A minibinder for an Odoribacteraceae ECF sigma-24 subunit

The starting design is a three-helix, 64-residue minibinder that sits against the C-terminal region of its target, an ECF-subfamily RNA polymerase sigma-24 subunit from Odoribacteraceae. All structures are computed, and every verdict on binding is a prediction from the modeled interface, not a measurement.

Target sequence, possibly one domain of the protein: MNKEILFEDIRCGNLSAFEALFRQYYPSMCVIAGKLVANREVAEDIVQDVFIRLWEKKAEYDKIPDFRTFLYVAVRNLCYNYLRDKKKTIDFSQIELSDKQLSFQEQLIQEETYRLISNAIAELPVQSGKIMRLALEGKQNKEISEILGIAVTTVKTLKYNALKMLKNSLKGYFPVLLYILFRKK

Starting binder: MTREELHLAAIYAIGTAPGPLSTDPVEEKDVKYYAAIILKEYPGADRKLAREAVREFRESIKNQ

Computed backbone of the complex, before any changes:
Amino acid sequence: MNKEILFEDIRCGNLSAFEALFRQYYPSMCVIAGKLVANREVAEDIVQDVFIRLWEKKAEYDKIPDFRTFLYVAVRNLCYNYLRDKKKTIDFSQIELSDKQLSFQEQLIQEETYRLISNAIAELPVQSGKIMRLALEGKQNKEISEILGIAVTTVKTLKYNALKMLKNSLKGYFPVLLYILFRKK
Amino acid sequence: MTREELHLAAIYAIGTAPGPLSTDPVEEKDVKYYAAIILKEYPGADRKLAREAVREFRESIKNQ
């Protein structure tokens, strides 16, 4: 099931390869763009534009060795261009969302993202799933150890193995999971 | 690049590229590997800061 998407297939106009790329990366890129621009509709437009540009200009690219990196850079650049144009009326260093705007945007992203993450977690072994759900709630390994009645070393081992499995199953969403679990407070 | 931008870049490099999420201890060869991915994507980024962002995040995974 880990079909590698080759840029040469997309370069040659293989629509199925392009659709696979879109399905794999569009949701996570929308989450990333939404965090940067704090407007879901703008974020979706930016990400769609990145994929449209890739498809329309595929012959102009020499090679794309890593689609995740390419898409992230393109999305980030368009987000910065958007913010720069908006910032003509506001200092770039002072672009801050109101607490209500941040909470609303984070809530919308979290609801969709958590649904996808929850589905992947449901496919884990039962104990690993319990550990990951508690970790998403913000519980530390020691707290999880106490709640589940297992050694902290067992929590660490099962969490790490769960993250390896989720890296494969979540693909483009996996960086979002890492951000949620390990964000600085 | 700001520190927040480097933090996000480290998350994406570690989360998407082949390789271990973290090791105990965090190995400098892996830090250099992920930092090189960041620097290829962002050539103007500070090499030391990119490595620090990767190291800090891998320590977070190890120490949670």
């Amino acid at each position: 099931m880990n079909k590698e998407i080759l840029f040469e297939d997309i370069r040659c106009g293989n629509l199925s390869a392009f659709e696979a790329l879109f399905r794999q990366y569009y949701p996570s890129m929308c989450v990333i763009a939404g965090k940067l621009v704090a407007n879901r509709e703008v974020a979706e437009d930016i990400v769609q534009d990145v994929f449209i540009r890739l498809w329309e200009k595929k012959a102009e690219y020499d090679k794309i060795p890593d689609f995740r990196t390419f898409l992230y850079v393109a999305v980030r650049n368009l987000c910065y261009n958007y913010l720069r144009d908006k910032k003509k009326t506001i200092d770039f260093s002072q672009i801050e969302l109101s607490d209500k705007q941040l909470s609303f945007q984070e809530q919308l992203i979290q609801e969709e993202t958590y649904r996808l993450i929850s589905n992947a977690i449901a496919e884990l072994p039962v104990q690993s799933g319990k550990i990951m759900r508690l970790a998403l709630e913000g519980k530390q390994n020691k707290e999880i150890s106490e709640i589940l009645g297992i050694a902290v070393t067992t929590v660490k081992t099962l969490k790490y193995n769960a993250l390896k499995m989720l890296k494969n199953s979540l693909k483009g969403y996996f960086p979002v999971l890492l951000y949620i679990l390990f964000r600085k407070k | 690049m700001t520190r927040e931008e480097l933090h996000l870049a480290a998350i994406y490099a570690i989360g998407t590229a082949p390789g271990p999420l973290s090791t105990d201890p965090v190995e400098e060869k892996d830090v250099k590997y992920y930092a090189a991915i960041i620097l290829k994507e962002y050539p103007g980024a500070d090499r030391k800061l990119a490595r620090e962002a990767v190291r800090e995040f891998r320590e977070s995974i190890k120490n949670q």

On the binder's first helix, Leu8, Ile11, Tyr12 and Thr16 cover a patch formed by target Pro175, Leu178 and Tyr179. The backbones of binder Ile14 and Ala17 hydrogen-bond to target Lys167, and the loop after that helix sets Leu21 among target Tyr160, Leu163, Lys164 and Phe174. Binder Phe57, Ile61 and Gln64 gather around target Phe182. Each step is made on the best design so far, called the working design, and compared with it.

Step 1 swaps Tyr12 to Arg and Ser60 to Glu, and the pair is disfavored by the calculation. Arg12 only grazes target Pro175, where the tyrosine rested, while Glu60 gains contact with target Phe182. Losing a ring against proline may be the cost, but neither swap is tested alone.

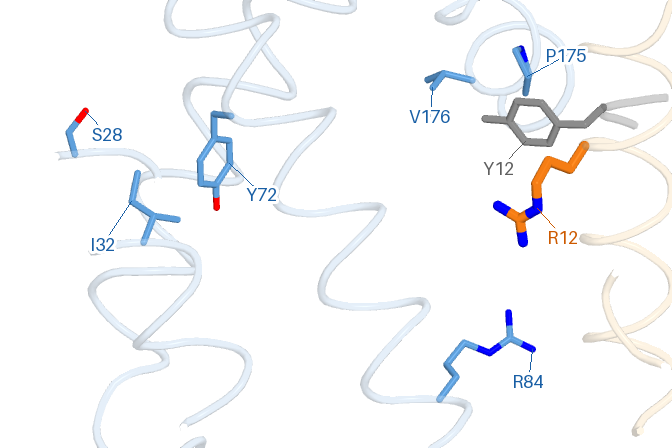
Tyr12 to Arg near target Ile32, Tyr72 and Pro175, with the old side chain gray, the new one orange and target residues blue. In every panel, a dashed line is a polar contact in that particular model; the description keeps to bonds found in a majority of the models.

Step 2 combines Ile11 to Leu, Ser22 to Phe and Ile37 to Ser. The calculation strongly disfavors it. Leu11 keeps the isoleucine's partners and adds target Phe104, while position 22 trades a backbone hydrogen bond to target Tyr160 for side-chain contact. Position 37 stays off the interface, so a small polar residue there might instead weaken the binder's fold.

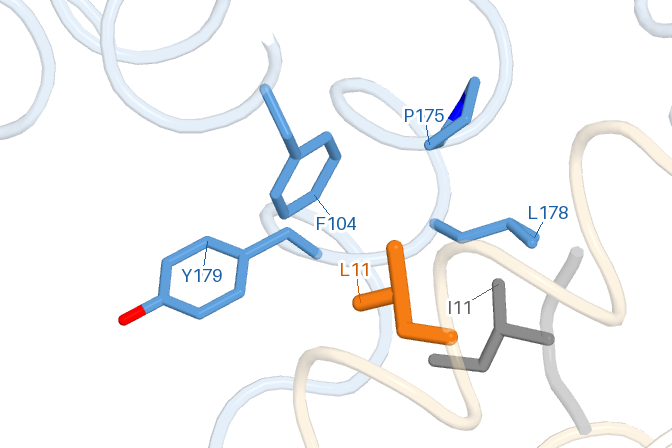
Ile11 to Leu with target Phe104, Pro175, Leu178 and Tyr179.

In step 3, Ser22 to Ala and Gln64 to Phe leave the prediction about level. Ala22 lets go of target Tyr160, and Phe64 spreads over target Lys159, Leu163, Leu181 and Phe182. The binder shifts, losing some Leu21 packing and the bond from Ile14 to target Lys167, so gains and losses may cancel. The starting design remains the working design.

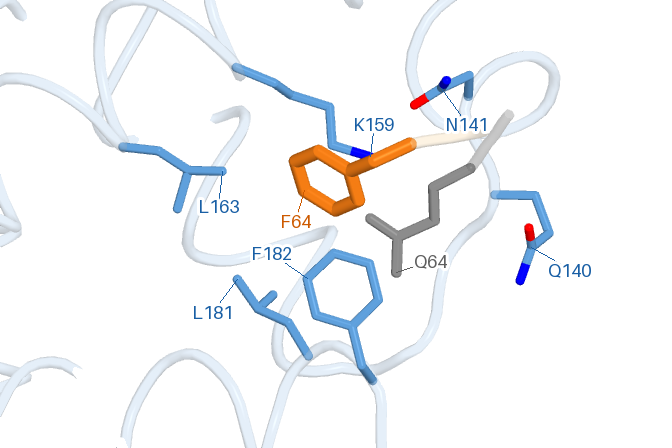
Gln64 to Phe with target Asn141, Lys159, Leu163, Leu181 and Phe182.

Step 4, Tyr42 to Gly, is favored by the calculation and carried forward. Neither residue has a lasting target contact from this loop, yet the binder repositions. Its Glu4 forms a salt bridge with target Lys35, Glu5 meets target Leu36, and His7 bonds to the backbone of target Phe182, while Ile11 and Tyr12 leave target Pro175. The effect appears indirect, perhaps through a turn that glycine adopts more easily.

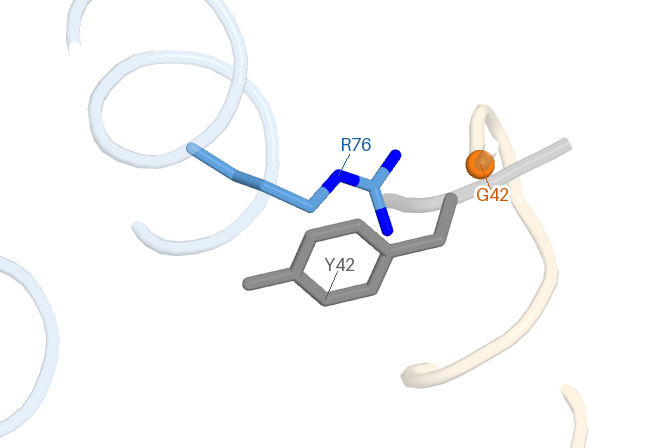
Tyr42 to Gly near target Arg76, with the old binder laid onto the new pose.

Step 5 changes Gly19 to Trp and is heavily disfavored. The glycine's backbone hydrogen-bonds to target Lys167, whereas the variant cannot be placed reliably on the target. A bulky indole probably does not suit the shape of this loop.

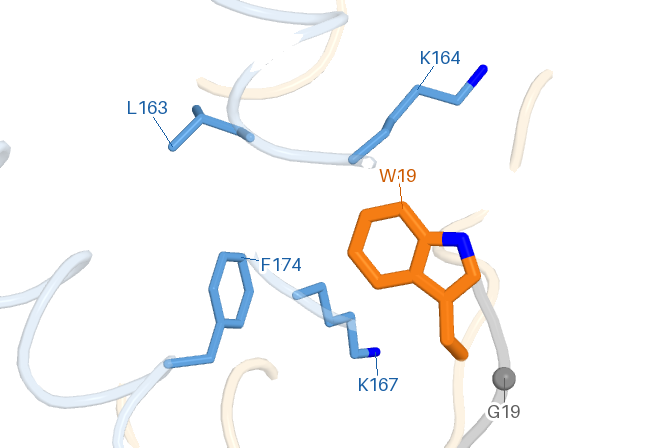
Gly19 to Trp, overlaid on the earlier pose, with target Leu163, Lys164, Lys167 and Phe174.

Step 6 pairs Gly15 to Tyr with Gly42 to Gln, which the calculation strongly disfavors. No dependable binding arrangement emerges. Gly15 lies just within reach of target Lys167, Phe174, Pro175 and Leu178, so a ring there may lack room, although losing Gly42 could also contribute.

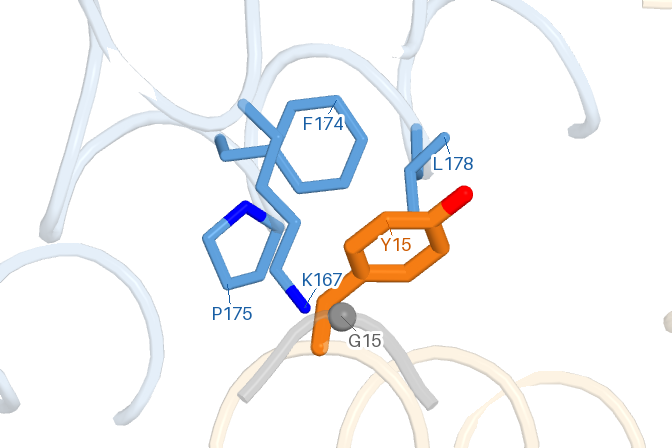
Gly15 to Tyr, overlaid on the earlier pose, with target Lys167, Phe174, Pro175 and Leu178.

Step 7 brings Arg58 to Phe and Ile61 to Leu. The pair is favored, and both enter the working design. Position 61 keeps target Phe182 and exchanges target Tyr160 for Leu163, while position 58 has no persistent partner before or after. Binder Ile11 regains target Pro175, and Ile14 its bond to target Lys167, although some other contacts lapse. Better seating of the first helix could explain the gain, which cannot be assigned to either swap.

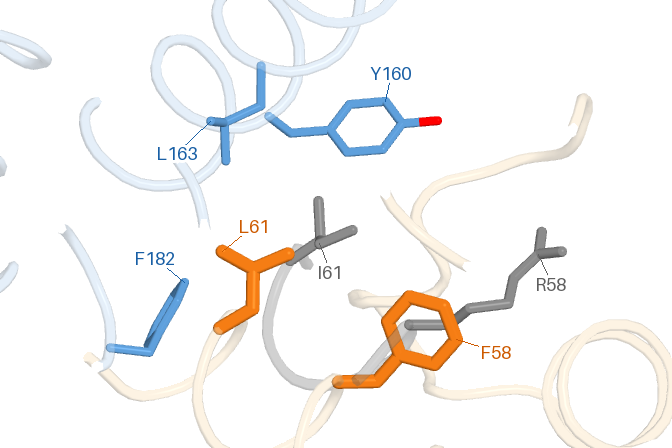
Ile61 to Leu and Arg58 to Phe with target Tyr160, Leu163 and Phe182.

Step 8 makes three swaps, Thr16 to Ser, Thr23 to Gly and Pro25 to Lys, and the calculation favors the set, so all are kept. Ser16 preserves the hydrogen bond to target Arg68 but, lacking a methyl group, leaves target Pro175. Position 23 still only brushes target Tyr160, and position 25 stays off the interface. Binder Leu8 gains target Ile32 and Leu36, and the Leu21 backbone bonds to target Tyr160. A more pliable loop may let these residues settle.

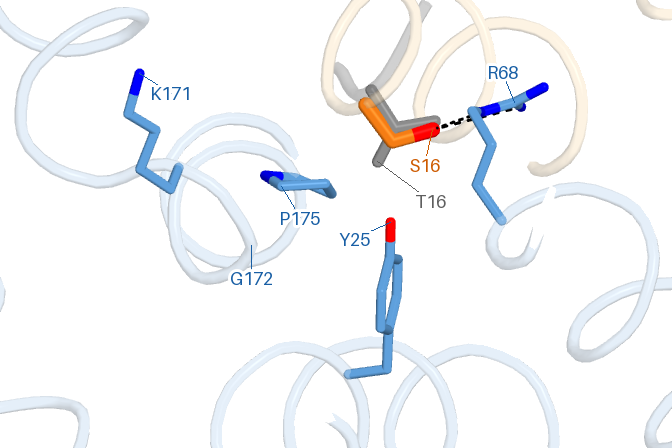
Thr16 to Ser with target Tyr25, Arg68, Lys171 and Pro175.

For step 9, His7 to Arg, Phe57 to Leu and Gln64 to Phe, the calculation shows no clear preference, and none is kept. Arg7 bonds to the backbone of target Phe182, and Phe64 finds a largely nonpolar patch including target Met132, Ala135 and Leu163. Possibly offsetting this, Leu57 gives up most of the old ring's contact with target Leu178 and Phe182, and binder Glu4 loses its salt bridge.

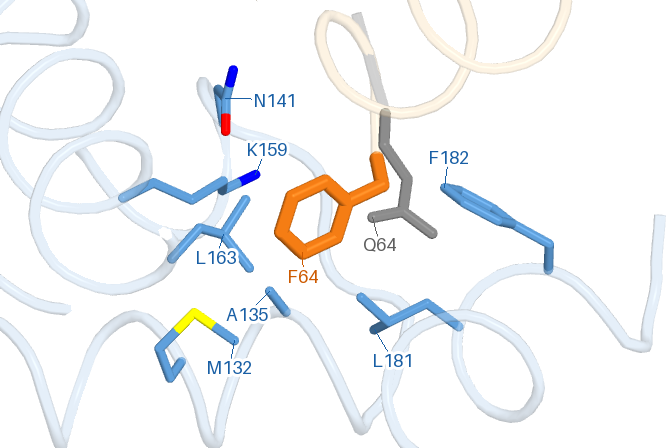
Gln64 to Phe with target Met132, Ala135, Lys159, Leu163 and Leu181.

Step 10 takes Gly19 to Ala and is disfavored. The backbone bond to target Lys167 survives, but nearby contacts rearrange: new backbone bonds form, while binder Ala17 leaves target Arg68 and binder Tyr34 loses its bond to Lys167. Together with the tryptophan result, this suggests that even a methyl group disturbs the loop.

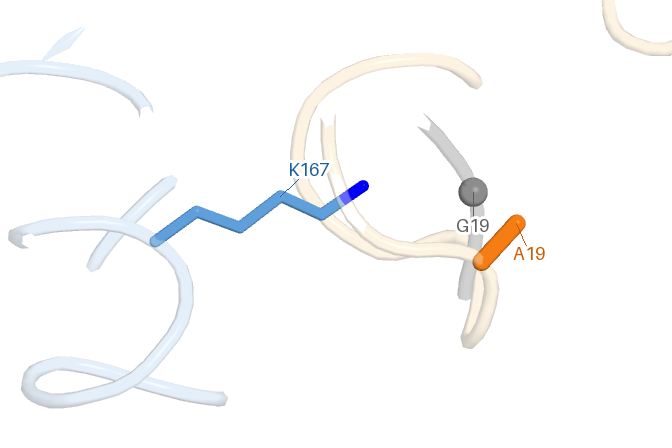
Gly19 to Ala beside target Lys167.

Met1 to Leu, Ala17 to Pro and Leu61 to Phe make up step 11, which is sharply disfavored. The variant has no trustworthy placement. Ala17 had touched target Arg68 and bonded through its backbone to target Lys167, a geometry that proline could distort. Phe61 might also crowd target Leu163 and Phe182, whereas Met1 had only skimmed target Arg76. The effects cannot be separated.

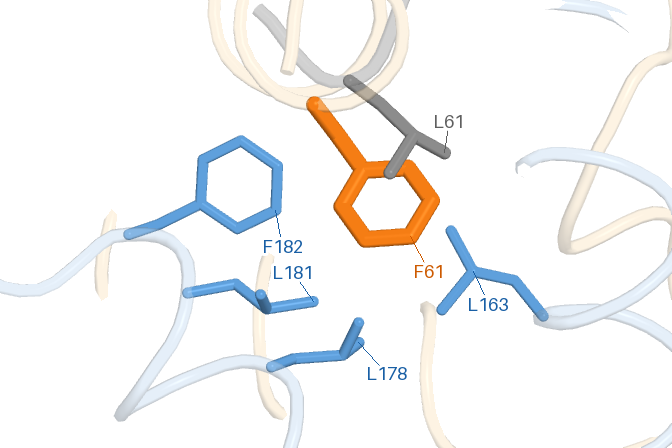
Leu61 to Phe, overlaid on the earlier pose, with target Leu163, Leu178, Leu181 and Phe182.

Step 12 returns Gly42 to Tyr, and the calculation disfavors it by a wide margin. The tyrosine hydrogen-bonds to target Ser98, but the binder moves, breaking the Glu4 salt bridge and drawing Leu8 from target Ile32 and Lys35 toward Tyr179. As in step 4, position 42 seems to govern how the first helix lies.

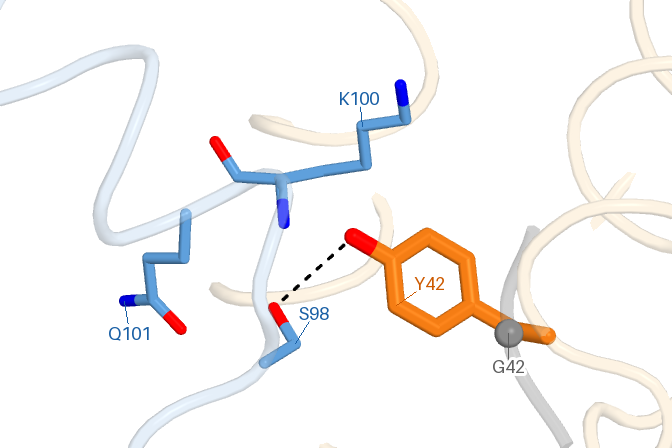
Gly42 to Tyr with target Ser98, Lys100 and Gln101, the old binder laid onto the new pose.

Step 13 swaps Phe57 to Leu and Leu61 to Ile. This is favored by the calculation and becomes the working design. Both positions keep target Phe182 while releasing target Leu178 and Leu163, respectively. Binder His7 now bonds to the backbone of target Phe182 and rests on Lys184, which also forms a salt bridge with binder Glu56. The new pair may fit the target's tail better, outweighing hydrogen bonds lost at binder Leu21 and Gln64.

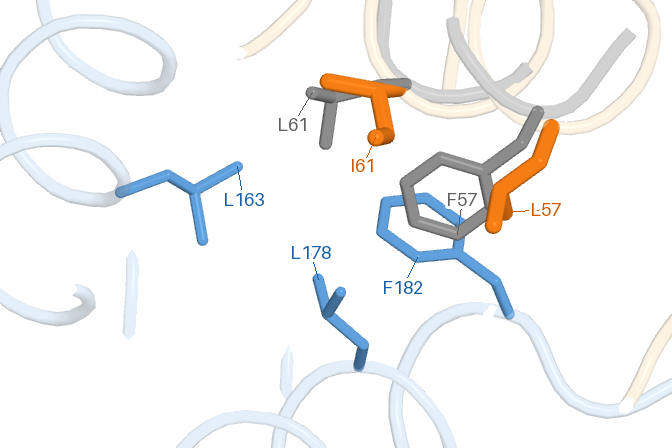
Leu61 to Ile and Phe57 to Leu with target Leu163, Leu178 and Phe182.

In step 14, Ser16 to Ala and Ser22 to Phe are strongly disfavored. Ala16 replaces the hydroxyl's bond to target Arg68 with a backbone bond, Phe22 engages target Tyr160, and binder Gln64 loses its backbone pairing with target Asn141. Phe22 also appears in step 2, which makes it suspect, but it is never isolated and the contacts do not explain so large a drop.

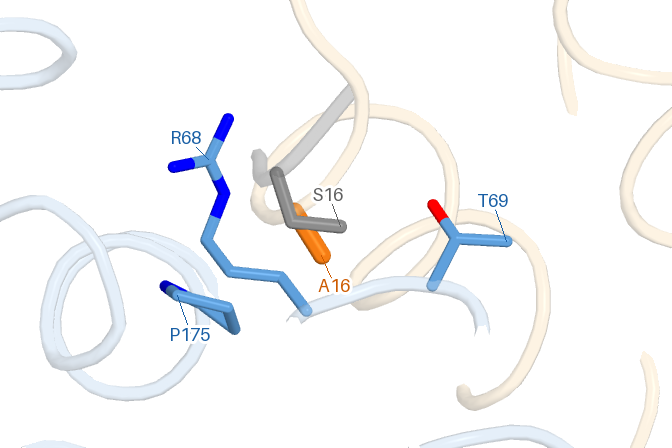
Ser16 to Ala with target Arg68, Thr69 and Pro175.

Step 15 returns Gly23 to Thr, a swap the calculation disfavors. Threonine makes fuller contact with target Tyr160, but binder Glu41 loses its salt bridge to target Arg68 and its hydrogen bond to target Thr69, and binder Ala17 also leaves Arg68. This isolates one part of step 8 and suggests that glycine's flexibility is worth more here than local packing.

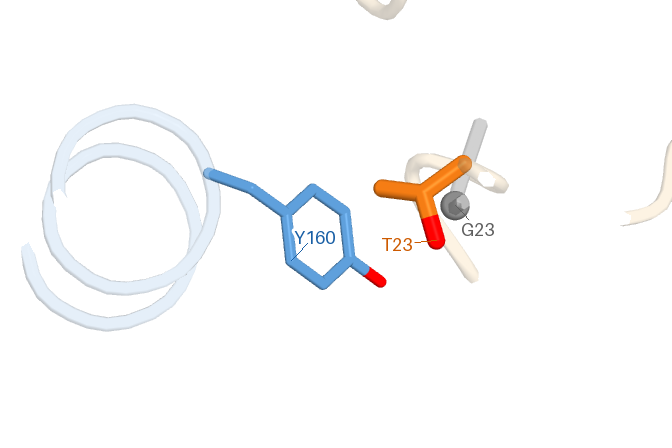
Gly23 to Thr beside target Tyr160.

Step 16, Gly15 to Asp, is heavily disfavored by the calculation. The aspartate forms a salt bridge with target Arg68 but also lies against nonpolar target Phe174 and Pro175. Binder Tyr12 and His7 lose their hydrogen bonds to the target backbone. Forcing a charge into this close approach probably costs more than the bridge repays.

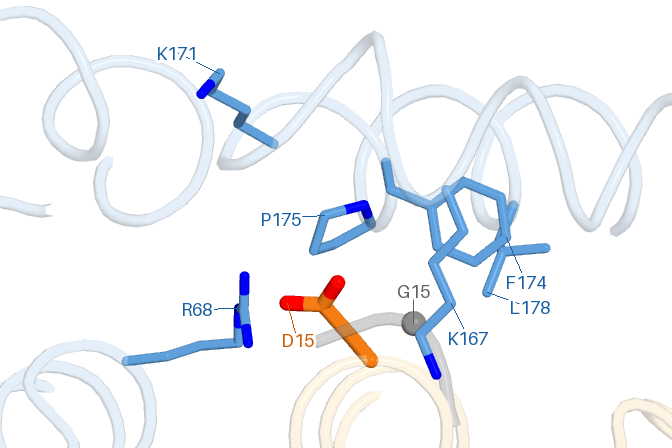
Gly15 to Asp with target Arg68, Lys167, Phe174, Pro175 and Leu178.

Step 17 changes Glu41 to Ile, which is neither favored nor disfavored and is not kept. Isoleucine retains target Tyr72 but gives up the glutamate's contacts with target Arg68, Thr69 and Val73. New contacts elsewhere, including a salt bridge from binder Glu5 to target Arg76, may compensate.

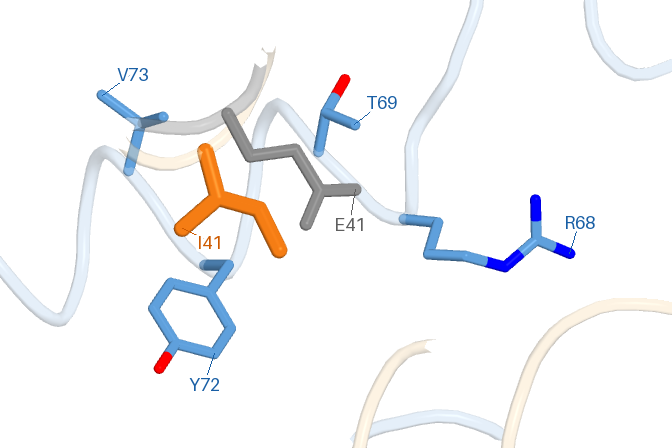
Glu41 to Ile with target Arg68, Thr69, Tyr72 and Val73.

The best design is the one from step 13, which is strongly favored over the start and has a confidently predicted interface. It carries Thr16 to Ser, Thr23 to Gly, Pro25 to Lys, Tyr42 to Gly, Phe57 to Leu and Arg58 to Phe, with position 61 back at isoleucine.

Final binder: MTREELHLAAIYAIGSAPGPLSGDKVEEKDVKYYAAIILKEGPGADRKLAREAVRELFESIKNQ

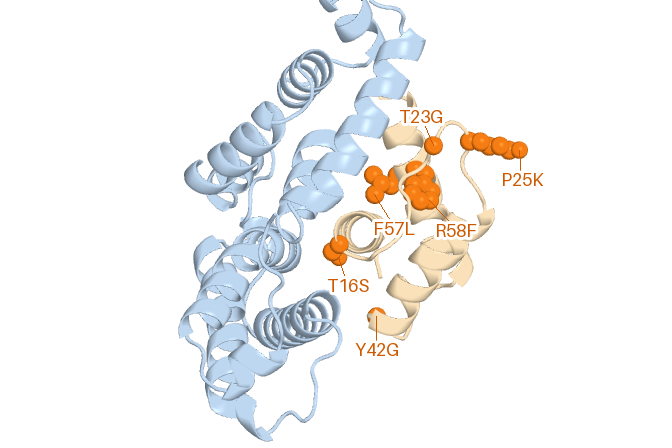
The whole final complex, with the target pale blue, the binder pale orange and side chains that differ from the start as orange spheres.

The predictions favor a binder that lays nonpolar side chains on several target patches at once. Binder Leu8 and Tyr12 cover the area around target Ile32, and Ile11 covers target Pro175, Leu178 and Tyr179. Binder Leu21 sits among target Tyr160, Leu163 and Phe174, while aliphatic Leu57 and Ile61, favored as a pair, meet target Phe182. Leu8 and Leu21 are never swapped, so their roles rest on modeled contacts alone.

Polar contacts frame these patches in the model. Target Lys167 takes hydrogen bonds from binder Tyr34 and the backbone at positions 14, 17 and 19, and target Lys184 meets binder His7 and Glu56. Target Arg68 pairs with binder Ser16 and Glu41, although isoleucine serves about as well at 41.

The clearest predicted preference is for glycine at binder positions 15, 19, 23 and 42, each supported by a single swap. The calculation argues against bulk or charge at 15, even a small side chain at 19, threonine at 23 and tyrosine at 42, and less certainly against Phe22 and Pro17. On this target, a new local contact often fails to improve predicted binding when it disturbs the seating of the first helix and its loop.